Biochemist: The target is an archaeal Roadblock/LAMTOR2 domain-containing protein: MSKKGIFEEMRKILVKLEETTPDVFASAIIRKDGLIVASAVPEEVNKRVFAAMAASALGASSRALKELKQGNLKRLLVEGEGGQMVLMEAGQLVLTTLIRKDANLGLVFMNLEKVVDELKKYA

The starting design is a 64-residue minibinder: SELEKLLEALENGEEISFEEFSSLYAKNIQKMSDDELVKMGRVYAFFAYNPDNTPEKIKEILSQ

Predicted structure:
């Protein structure tokens, strides 16, 4: 499968995630080094800045857990007044999502885990 | 500026420790331009997983 075909498949995965999980209103797939791979985000979002910031936050958090002997990172949740951002690793890829304030996080996490499992085919 | 000089040095393959880099990142992140944030954030993300890595890989990231 070509590089363009892989990026398009990943974009389709994000669109489907947002369609089947209404509390997720934006999503992207990035590399751990902050390079964006695919996105389904609002137009006003600066994707390159977002990807770099998400990757650095994830890296810092993952390293902190290891140094504090808390094991491997499961997920990073950043709660803001307007909602939440959740990051999950899939090998060298990272699923990033923006989640509505009053979301059912248990259900959202279940759906995010399914997407992470799918993404491992490309990692 | 301090960040511009750092980025130029890293683009030329000069070394920096993760401790020094992360200190500068944390100190300046709120005031970085978009371009600085992309470059610094990507280097930080790489460094956080690869603290003993070589200047060549950092140079490669900055060229992308």
């Amino acid at each position: 499968m070509s590089k363009k075909g892989i990026f398009e498949e990943m974009r389709k995965i994000l669109v489907k995630l947002e369609e089947t999980t209404p509390d997720v209103f934006a999503s992207a797939i990035i590399r751990k080094d902050g390079l964006i791979v695919a996105s389904a985000v609002p137009e006003e979002v600066n994707k390159r800045v977002f990807a770099a910031m998400a990757a650095s936050a994830l890296g810092a958090s993952s390293r902190a857990l290891k140094e504090l002997k808390q094991g491997n990172l499961k997920r990073l949740l950043v709660e803001g007044e307007g909602g939440q951002m959740v990051l999950m690793e899939a090998g060298q890829l990272v699923l990033t999502t923006l989640i509505r304030k009053d979301a059912n996080l248990g259900l959202v996490f279940m759906n995010l885990e399914k997407v992470v499992d799918e993404l491992k085919k490309y990692a | 500026s301090e960040l511009e000089k750092l980025l130029e040095a890293l683009e030329n393959g000069e070394e920096i420790s993760f401790e020094e880099f992360s200190s500068l990142y944390a100190k300046n992140i709120q005031k970085m331009s978009d371009d600085e944030l992309v470059k610094m954030g990507r280097v930080y993300a790489f460094f956080a997983y690869n603290p003993d890595n070589t200047p060549e890989k950092i140079k490669e990231i900055l060229s992308q």

How does it sit?

Structural biologist: All structures and binding changes here are computed from predicted interfaces, not measured. The binder's third helix lies along the target's helical stretch from R48 to R63 and reaches the loop from K32 to L35. Its second helix adds F18 and Y25.

Biochemist: Round one changes the binder's third helix with G41N+R42H+Y49L. G41 grazes target A52 and S56, R42 forms a salt bridge with target D33, and Y49 hydrogen-bonds to target E89. Which way does binding move?

Structural biologist: Predicted binding deteriorates sharply, and no reliable pose emerges. Histidine is shorter than arginine and mostly neutral, while leucine has no hydroxyl, so both polar links may be lost. The starting design remains our template, the best so far.

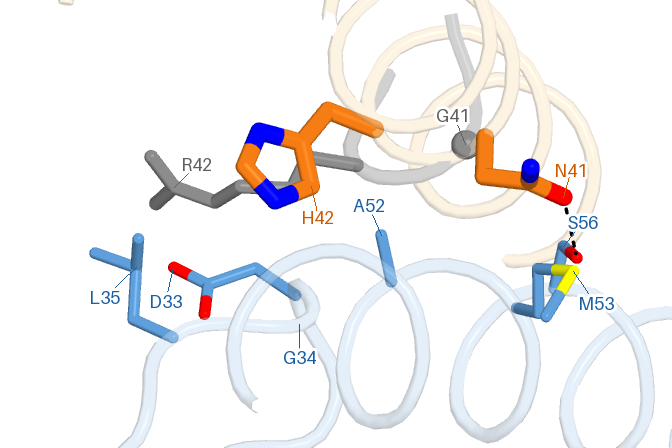
R42H and G41N near target D33, A52 and S56, with old side chains gray, new ones orange and target residues blue. Throughout, dashed lines are the polar contacts of just the one model drawn; a bond that most other predictions lack is treated as absent in the text.

Biochemist: Next is L37M+V38L+R42P+Q64I. L37 rests on target V49 and M53, V38 on R48 and V49, and R42 on the D33 loop, while the terminal Q64 brushes L35. Does variant or template bind more strongly?

Structural biologist: The template, by a wide predicted margin. The variant cannot be placed confidently. Proline removes the charge and may kink the helix, though the other changes could contribute.

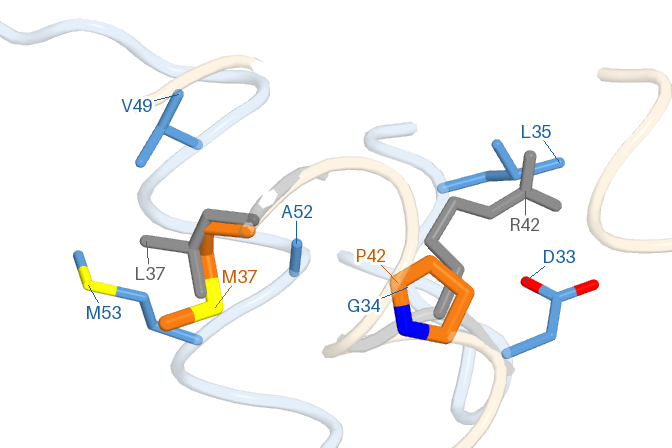
R42P and L37M beside target D33, V49 and M53.

Biochemist: In Y25N+V38E+R42Q+A45Y, Y25 starts out hydrogen-bonded to target S56, V38 against V49, R42 paired with D33, and A45 against D33 and A55. What is the consequence?

Structural biologist: Greatly reduced predicted binding, without a dependable pose. Glutamine cannot form a salt bridge, and tyrosine may be too bulky for the alanine's space.

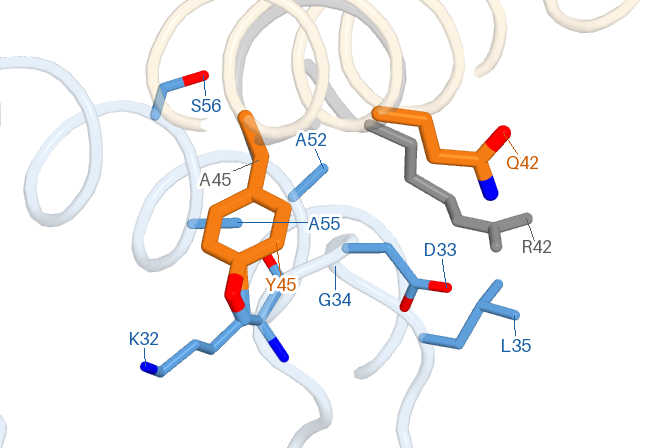
R42Q and A45Y with target D33, A55 and S56.

Biochemist: What's the verdict on V38P+R42F+Y44L? V38 touches target R48 and V49, R42 holds D33, and Y44 covers S56 and A60.

Structural biologist: Unfavorable: modelled binding is far weaker and the placement uncertain. Proline could disturb the helix, and phenylalanine offers an aspartate no polar partner.

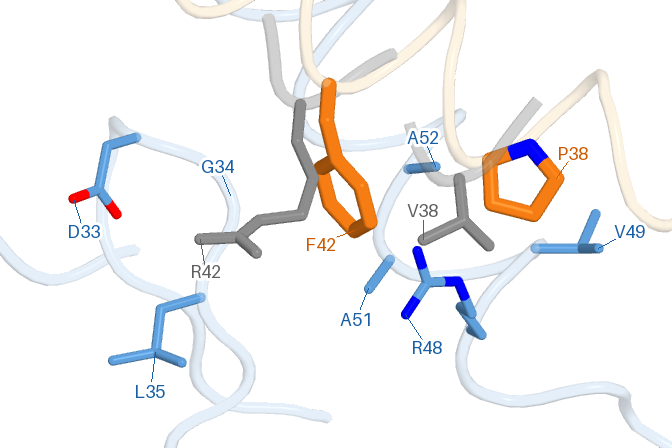
R42F and V38P next to target D33, R48 and V49.

Biochemist: Take D34Y+L37I+R42H+Y44H. Binder D34 hydrogen-bonds to target N46, L37 lies on V49 and M53, R42 on D33, and Y44 on S56 and A60. Up or down?

Structural biologist: Steeply down in the prediction, with no trustworthy pose. Losing the arginine is a recurring suspect, but it never changes alone.

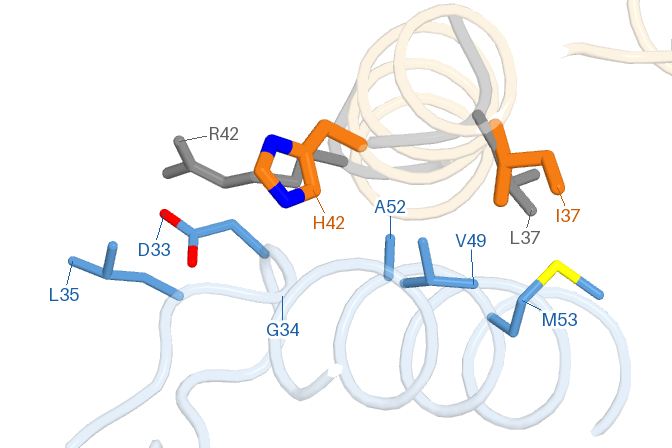
R42H and L37I facing target D33, V49 and M53.

Biochemist: How does L37I+A45N+Y49E rank? L37 meets target V49 and M53, A45 meets D33 and A55, and Y49 lies across K32, G59 and S62, bonding to E89.

Structural biologist: The template is expected to bind far more strongly, and the variant finds no convincing pose despite retaining R42. Glutamate might repel target E89, and asparagine might crowd position 45.

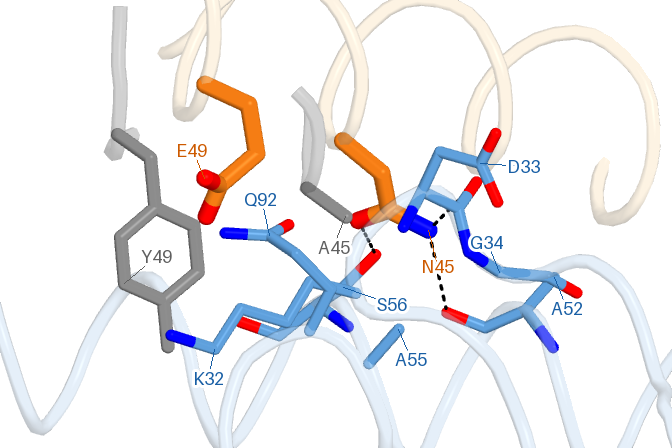
A45N and Y49E near target K32, D33 and A55.

Biochemist: Sum up Y25H+R42E+Y44R for me. Both tyrosines contact target S56, and R42 pairs with D33.

Structural biologist: Much reduced computed binding, and the pose is unresolved. Charge reversal at 42 would put an acid beside target D33, a plausible source of repulsion.

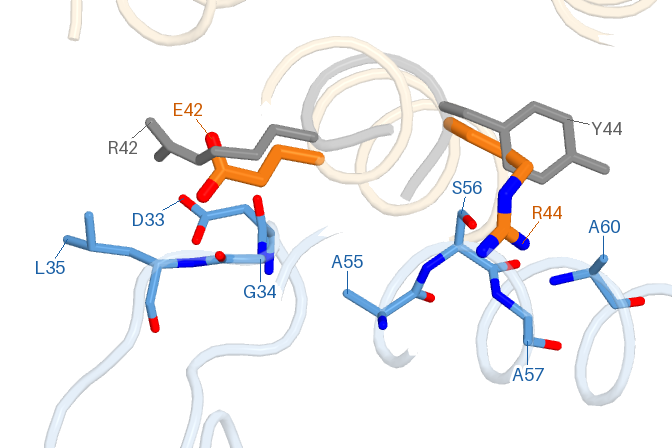
R42E and Y44R overlaid on the template's pose, with target D33, S56 and A60.

Biochemist: And the verdict on F18Y+Y25S+Y49W? F18 leans on target R63, Y25 bonds to S56, and Y49 to E89.

Structural biologist: Strongly unfavorable by prediction, with no credible placement. Tryptophan may not fit where tyrosine does, and serine removes most of the bulk at 25. None of these variants displaces the starting design.

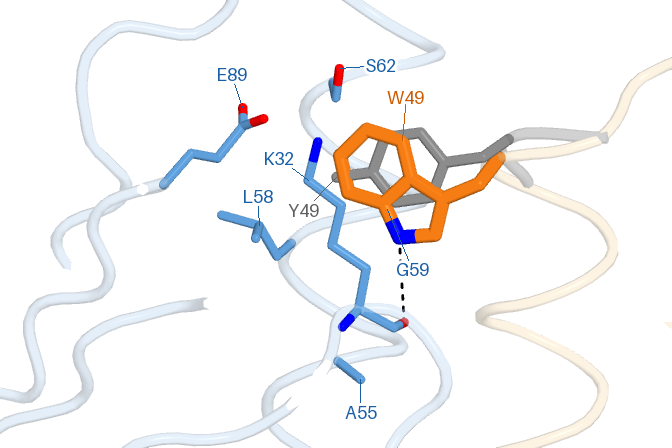
Y49W among target K32, G59, S62 and E89.

Biochemist: D34K changes a third-helix aspartate that hydrogen-bonds to target N46 and touches V49. Which direction?

Structural biologist: Predicted binding improves, making this the template. Lysine keeps the V49 contact but loses the N46 bond, and binder L37 comes off V49. The contacts don't explain the gain, although they suggest that bond is dispensable.

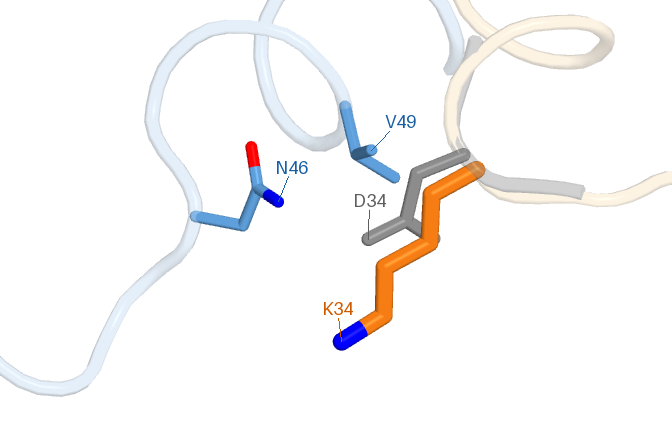
D34K beside target N46 and V49.

Biochemist: S63A alters a serine in the binder's fourth helix with no stable target contact. Which is stronger, variant or template?

Structural biologist: Neither; they look equivalent in the model. Alanine makes no lasting contact either, which probably explains it. Binder R42 no longer sits near the like-charged target R31, without evident benefit. We keep serine.

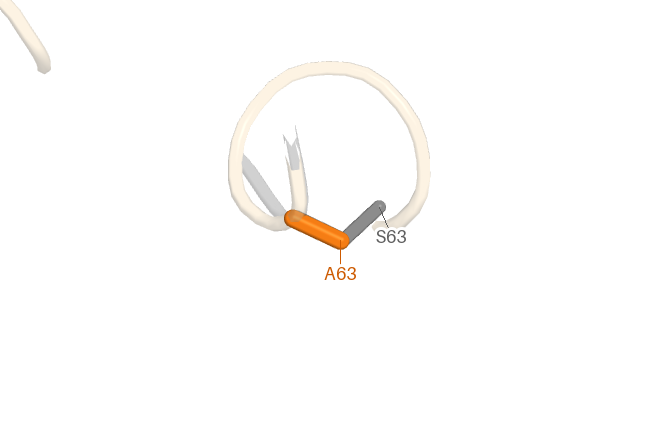
S63A, with no target residue close enough to draw.

Biochemist: Y25F removes the hydroxyl from a tyrosine that hydrogen-bonds to target S56. What follows?

Structural biologist: Essentially unaltered predicted binding, so the template stays. Phenylalanine only skims S56, and binder R42 leaves target A52. The backbone of binder G41 now bonds to S56, perhaps compensating for the hydroxyl.

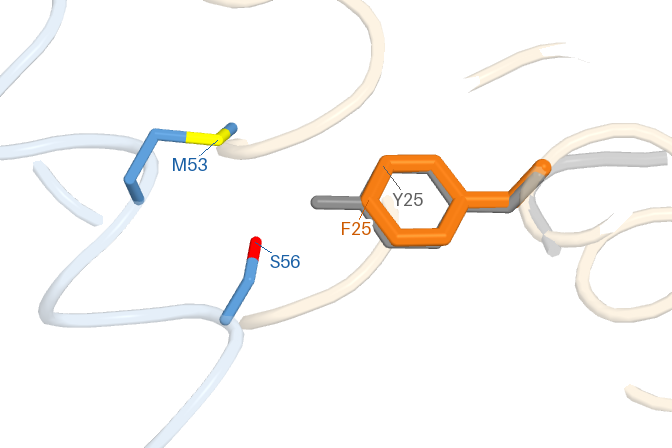
Y25F near target M53 and S56.

Biochemist: What's the verdict on F18Y+Y44H+F47M+K57Q? F18 rests on target R63 and Y44 on S56 and A60, while F47 and K57 make no persistent contact.

Structural biologist: Favorable: binding is predicted to strengthen, and all four carry forward. Y18 stays on target R63, H44 hydrogen-bonds to S56, and the M47 backbone bonds to R63. Q57 remains out of contact, while Y49 adds packing on target L58. The new hydrogen bonds may help, but no change is isolated. Y18 and H44 also appear in earlier losing combinations, so context seems to matter.

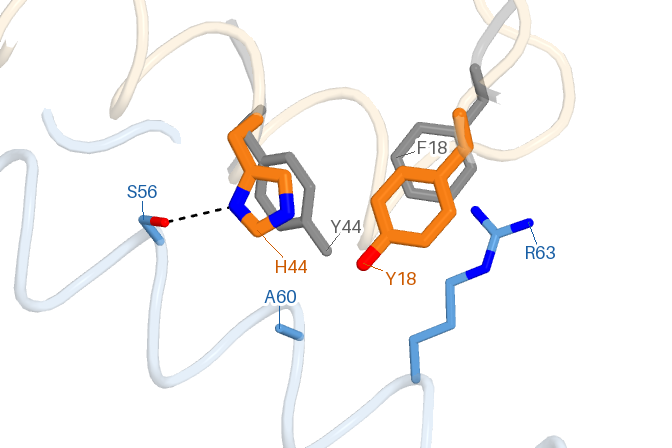
Y44H and F18Y with target S56, A60 and R63.

Biochemist: Now E19D+L37F+V38E+A48S. E19 just reaches target R63, L37 touches M53, V38 touches R48 and V49, and A48 sits on G59. How does binding shift?

Structural biologist: It deteriorates greatly in the model, so we keep the template. E38 gains a salt bridge to target R48 but gives up V49. F37 and S48 keep their partners, D19 loses contact, and binder F46 leaves target D33. An exposed salt bridge may be poor compensation for hydrophobic packing, though any of the changes could be responsible.

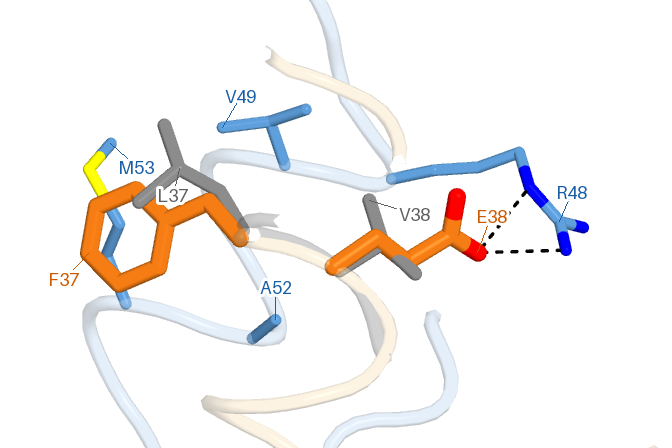
V38E and L37F against target R48, V49 and M53.

Biochemist: Rank S23R+Y25F+L37K against the template. S23 has no regular target contact, Y25 bonds to target S56, and L37 lies on M53.

Structural biologist: The variant is predicted to be stronger and becomes the template. F25 now packs on target M53, K37 moves to V49, and R23 has no steady partner. An aromatic ring suits methionine, and lysine's hydrocarbon stem can cover valine while its charge stays in water. Since Y25F alone is neutral on the earlier template, any benefit from it probably depends on the other changes.

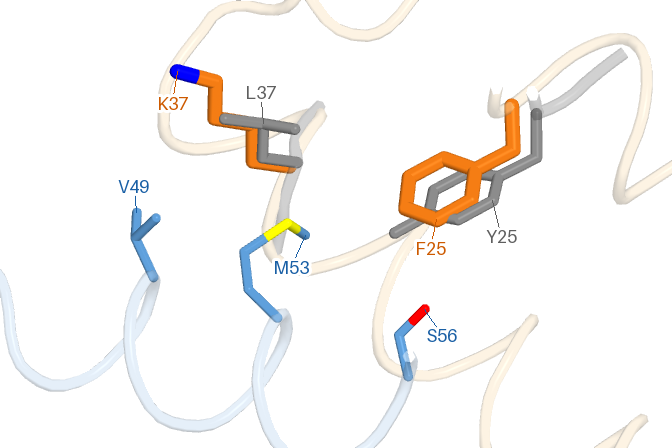
L37K and Y25F alongside target V49, M53 and S56.

Biochemist: What does R42A+Y49Q+Q64N do? R42 bonds to both the side chain and backbone of target D33, Y49 spans K32, G59, S62 and E89, and Q64 grazes D33 and L35.

Structural biologist: Predicted binding is greatly reduced, and the template stands. A42 hardly reaches target D33, and Q49 retains only K32, bonding to its backbone. N64 loses contact, and binder I61 slips off D33. Shorter side chains apparently cannot maintain this network around the loop.

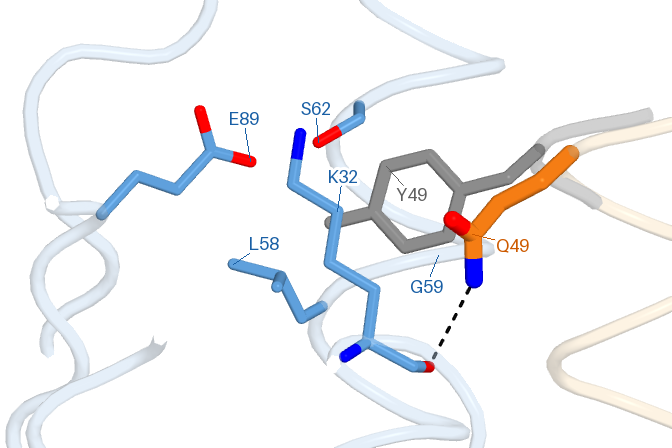
Y49Q with target K32, G59, S62 and E89.

Biochemist: K34E reverses the charge of a lysine resting on target V49. Your verdict?

Structural biologist: Indifferent: no real predicted change, so lysine stays. Glutamate keeps V49 and restores the bond to target N46. With opposite charges faring alike, the earlier gain over aspartate may reflect side-chain length or better helix formation.

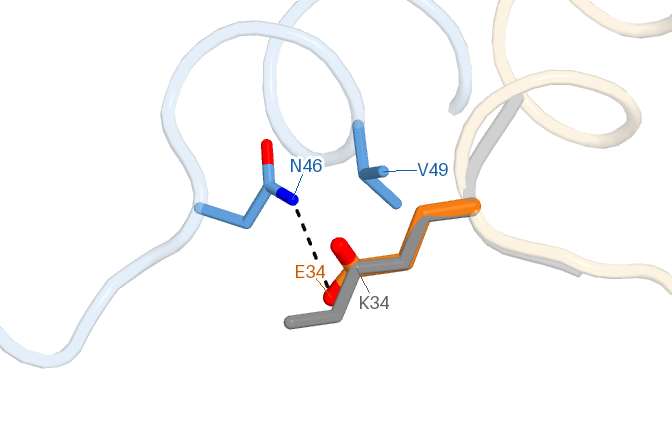
K34E next to target N46 and V49.

Biochemist: Consider Y18F+K37L+A48G+Y49Q. Y18 touches target R63, K37 touches V49, A48 touches G59 and R63, and Y49 reaches from K32 to E89. Which way does it go?

Structural biologist: Far down in predicted binding, with no reliable pose, so the template holds. The first two changes restore starting residues, which makes the others likelier culprits. Glycine loses a methyl group and can loosen the helix, and glutamine lacks tyrosine's broad ring.

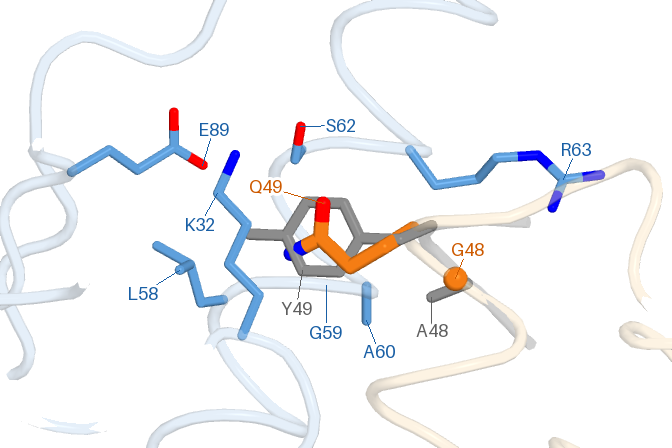
Y49Q and A48G near target K32, G59, R63 and E89.

Biochemist: Which design is best overall?

Structural biologist: The one carrying F18Y+S23R+Y25F+D34K+L37K+Y44H+F47M+K57Q. It has a confidently modelled interface and far stronger predicted binding than the start: SELEKLLEALENGEEISYEEFSRLFAKNIQKMSKDEKVKMGRVHAFMAYNPDNTPEQIKEILSQ

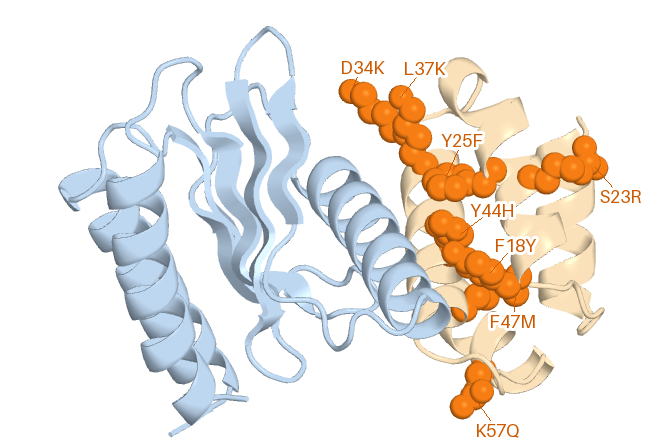
The final complex, with the target pale blue, the binder pale orange and side chains that differ from the start as orange spheres.

Biochemist: So what does this target want from a binder?

Structural biologist: The predictions favor arginine at 42, pairing with target D33, and tyrosine at 49, lying over K32, G59 and S62 and bonding to E89. Every variant replacing either fares far worse, although always with other changes present. Small alanines at 45 and 48 seem to let the helix sit close to target A55 and G59.

Target V49 appears to suit hydrocarbon packing, from valine at 38 and long side chains at 34 and 37, with either charge tolerated at 34. The best design also places aromatic rings at 25 and 18 against target M53 and R63, histidine at 44 against S56, and I61 against D33.

The predictions argue against proline in the third helix, larger residues at 45, an acid facing target D33 or E89, and trading valine's packing at 38 for a salt bridge. These warnings come from combined changes, and whether any design really binds remains unknown.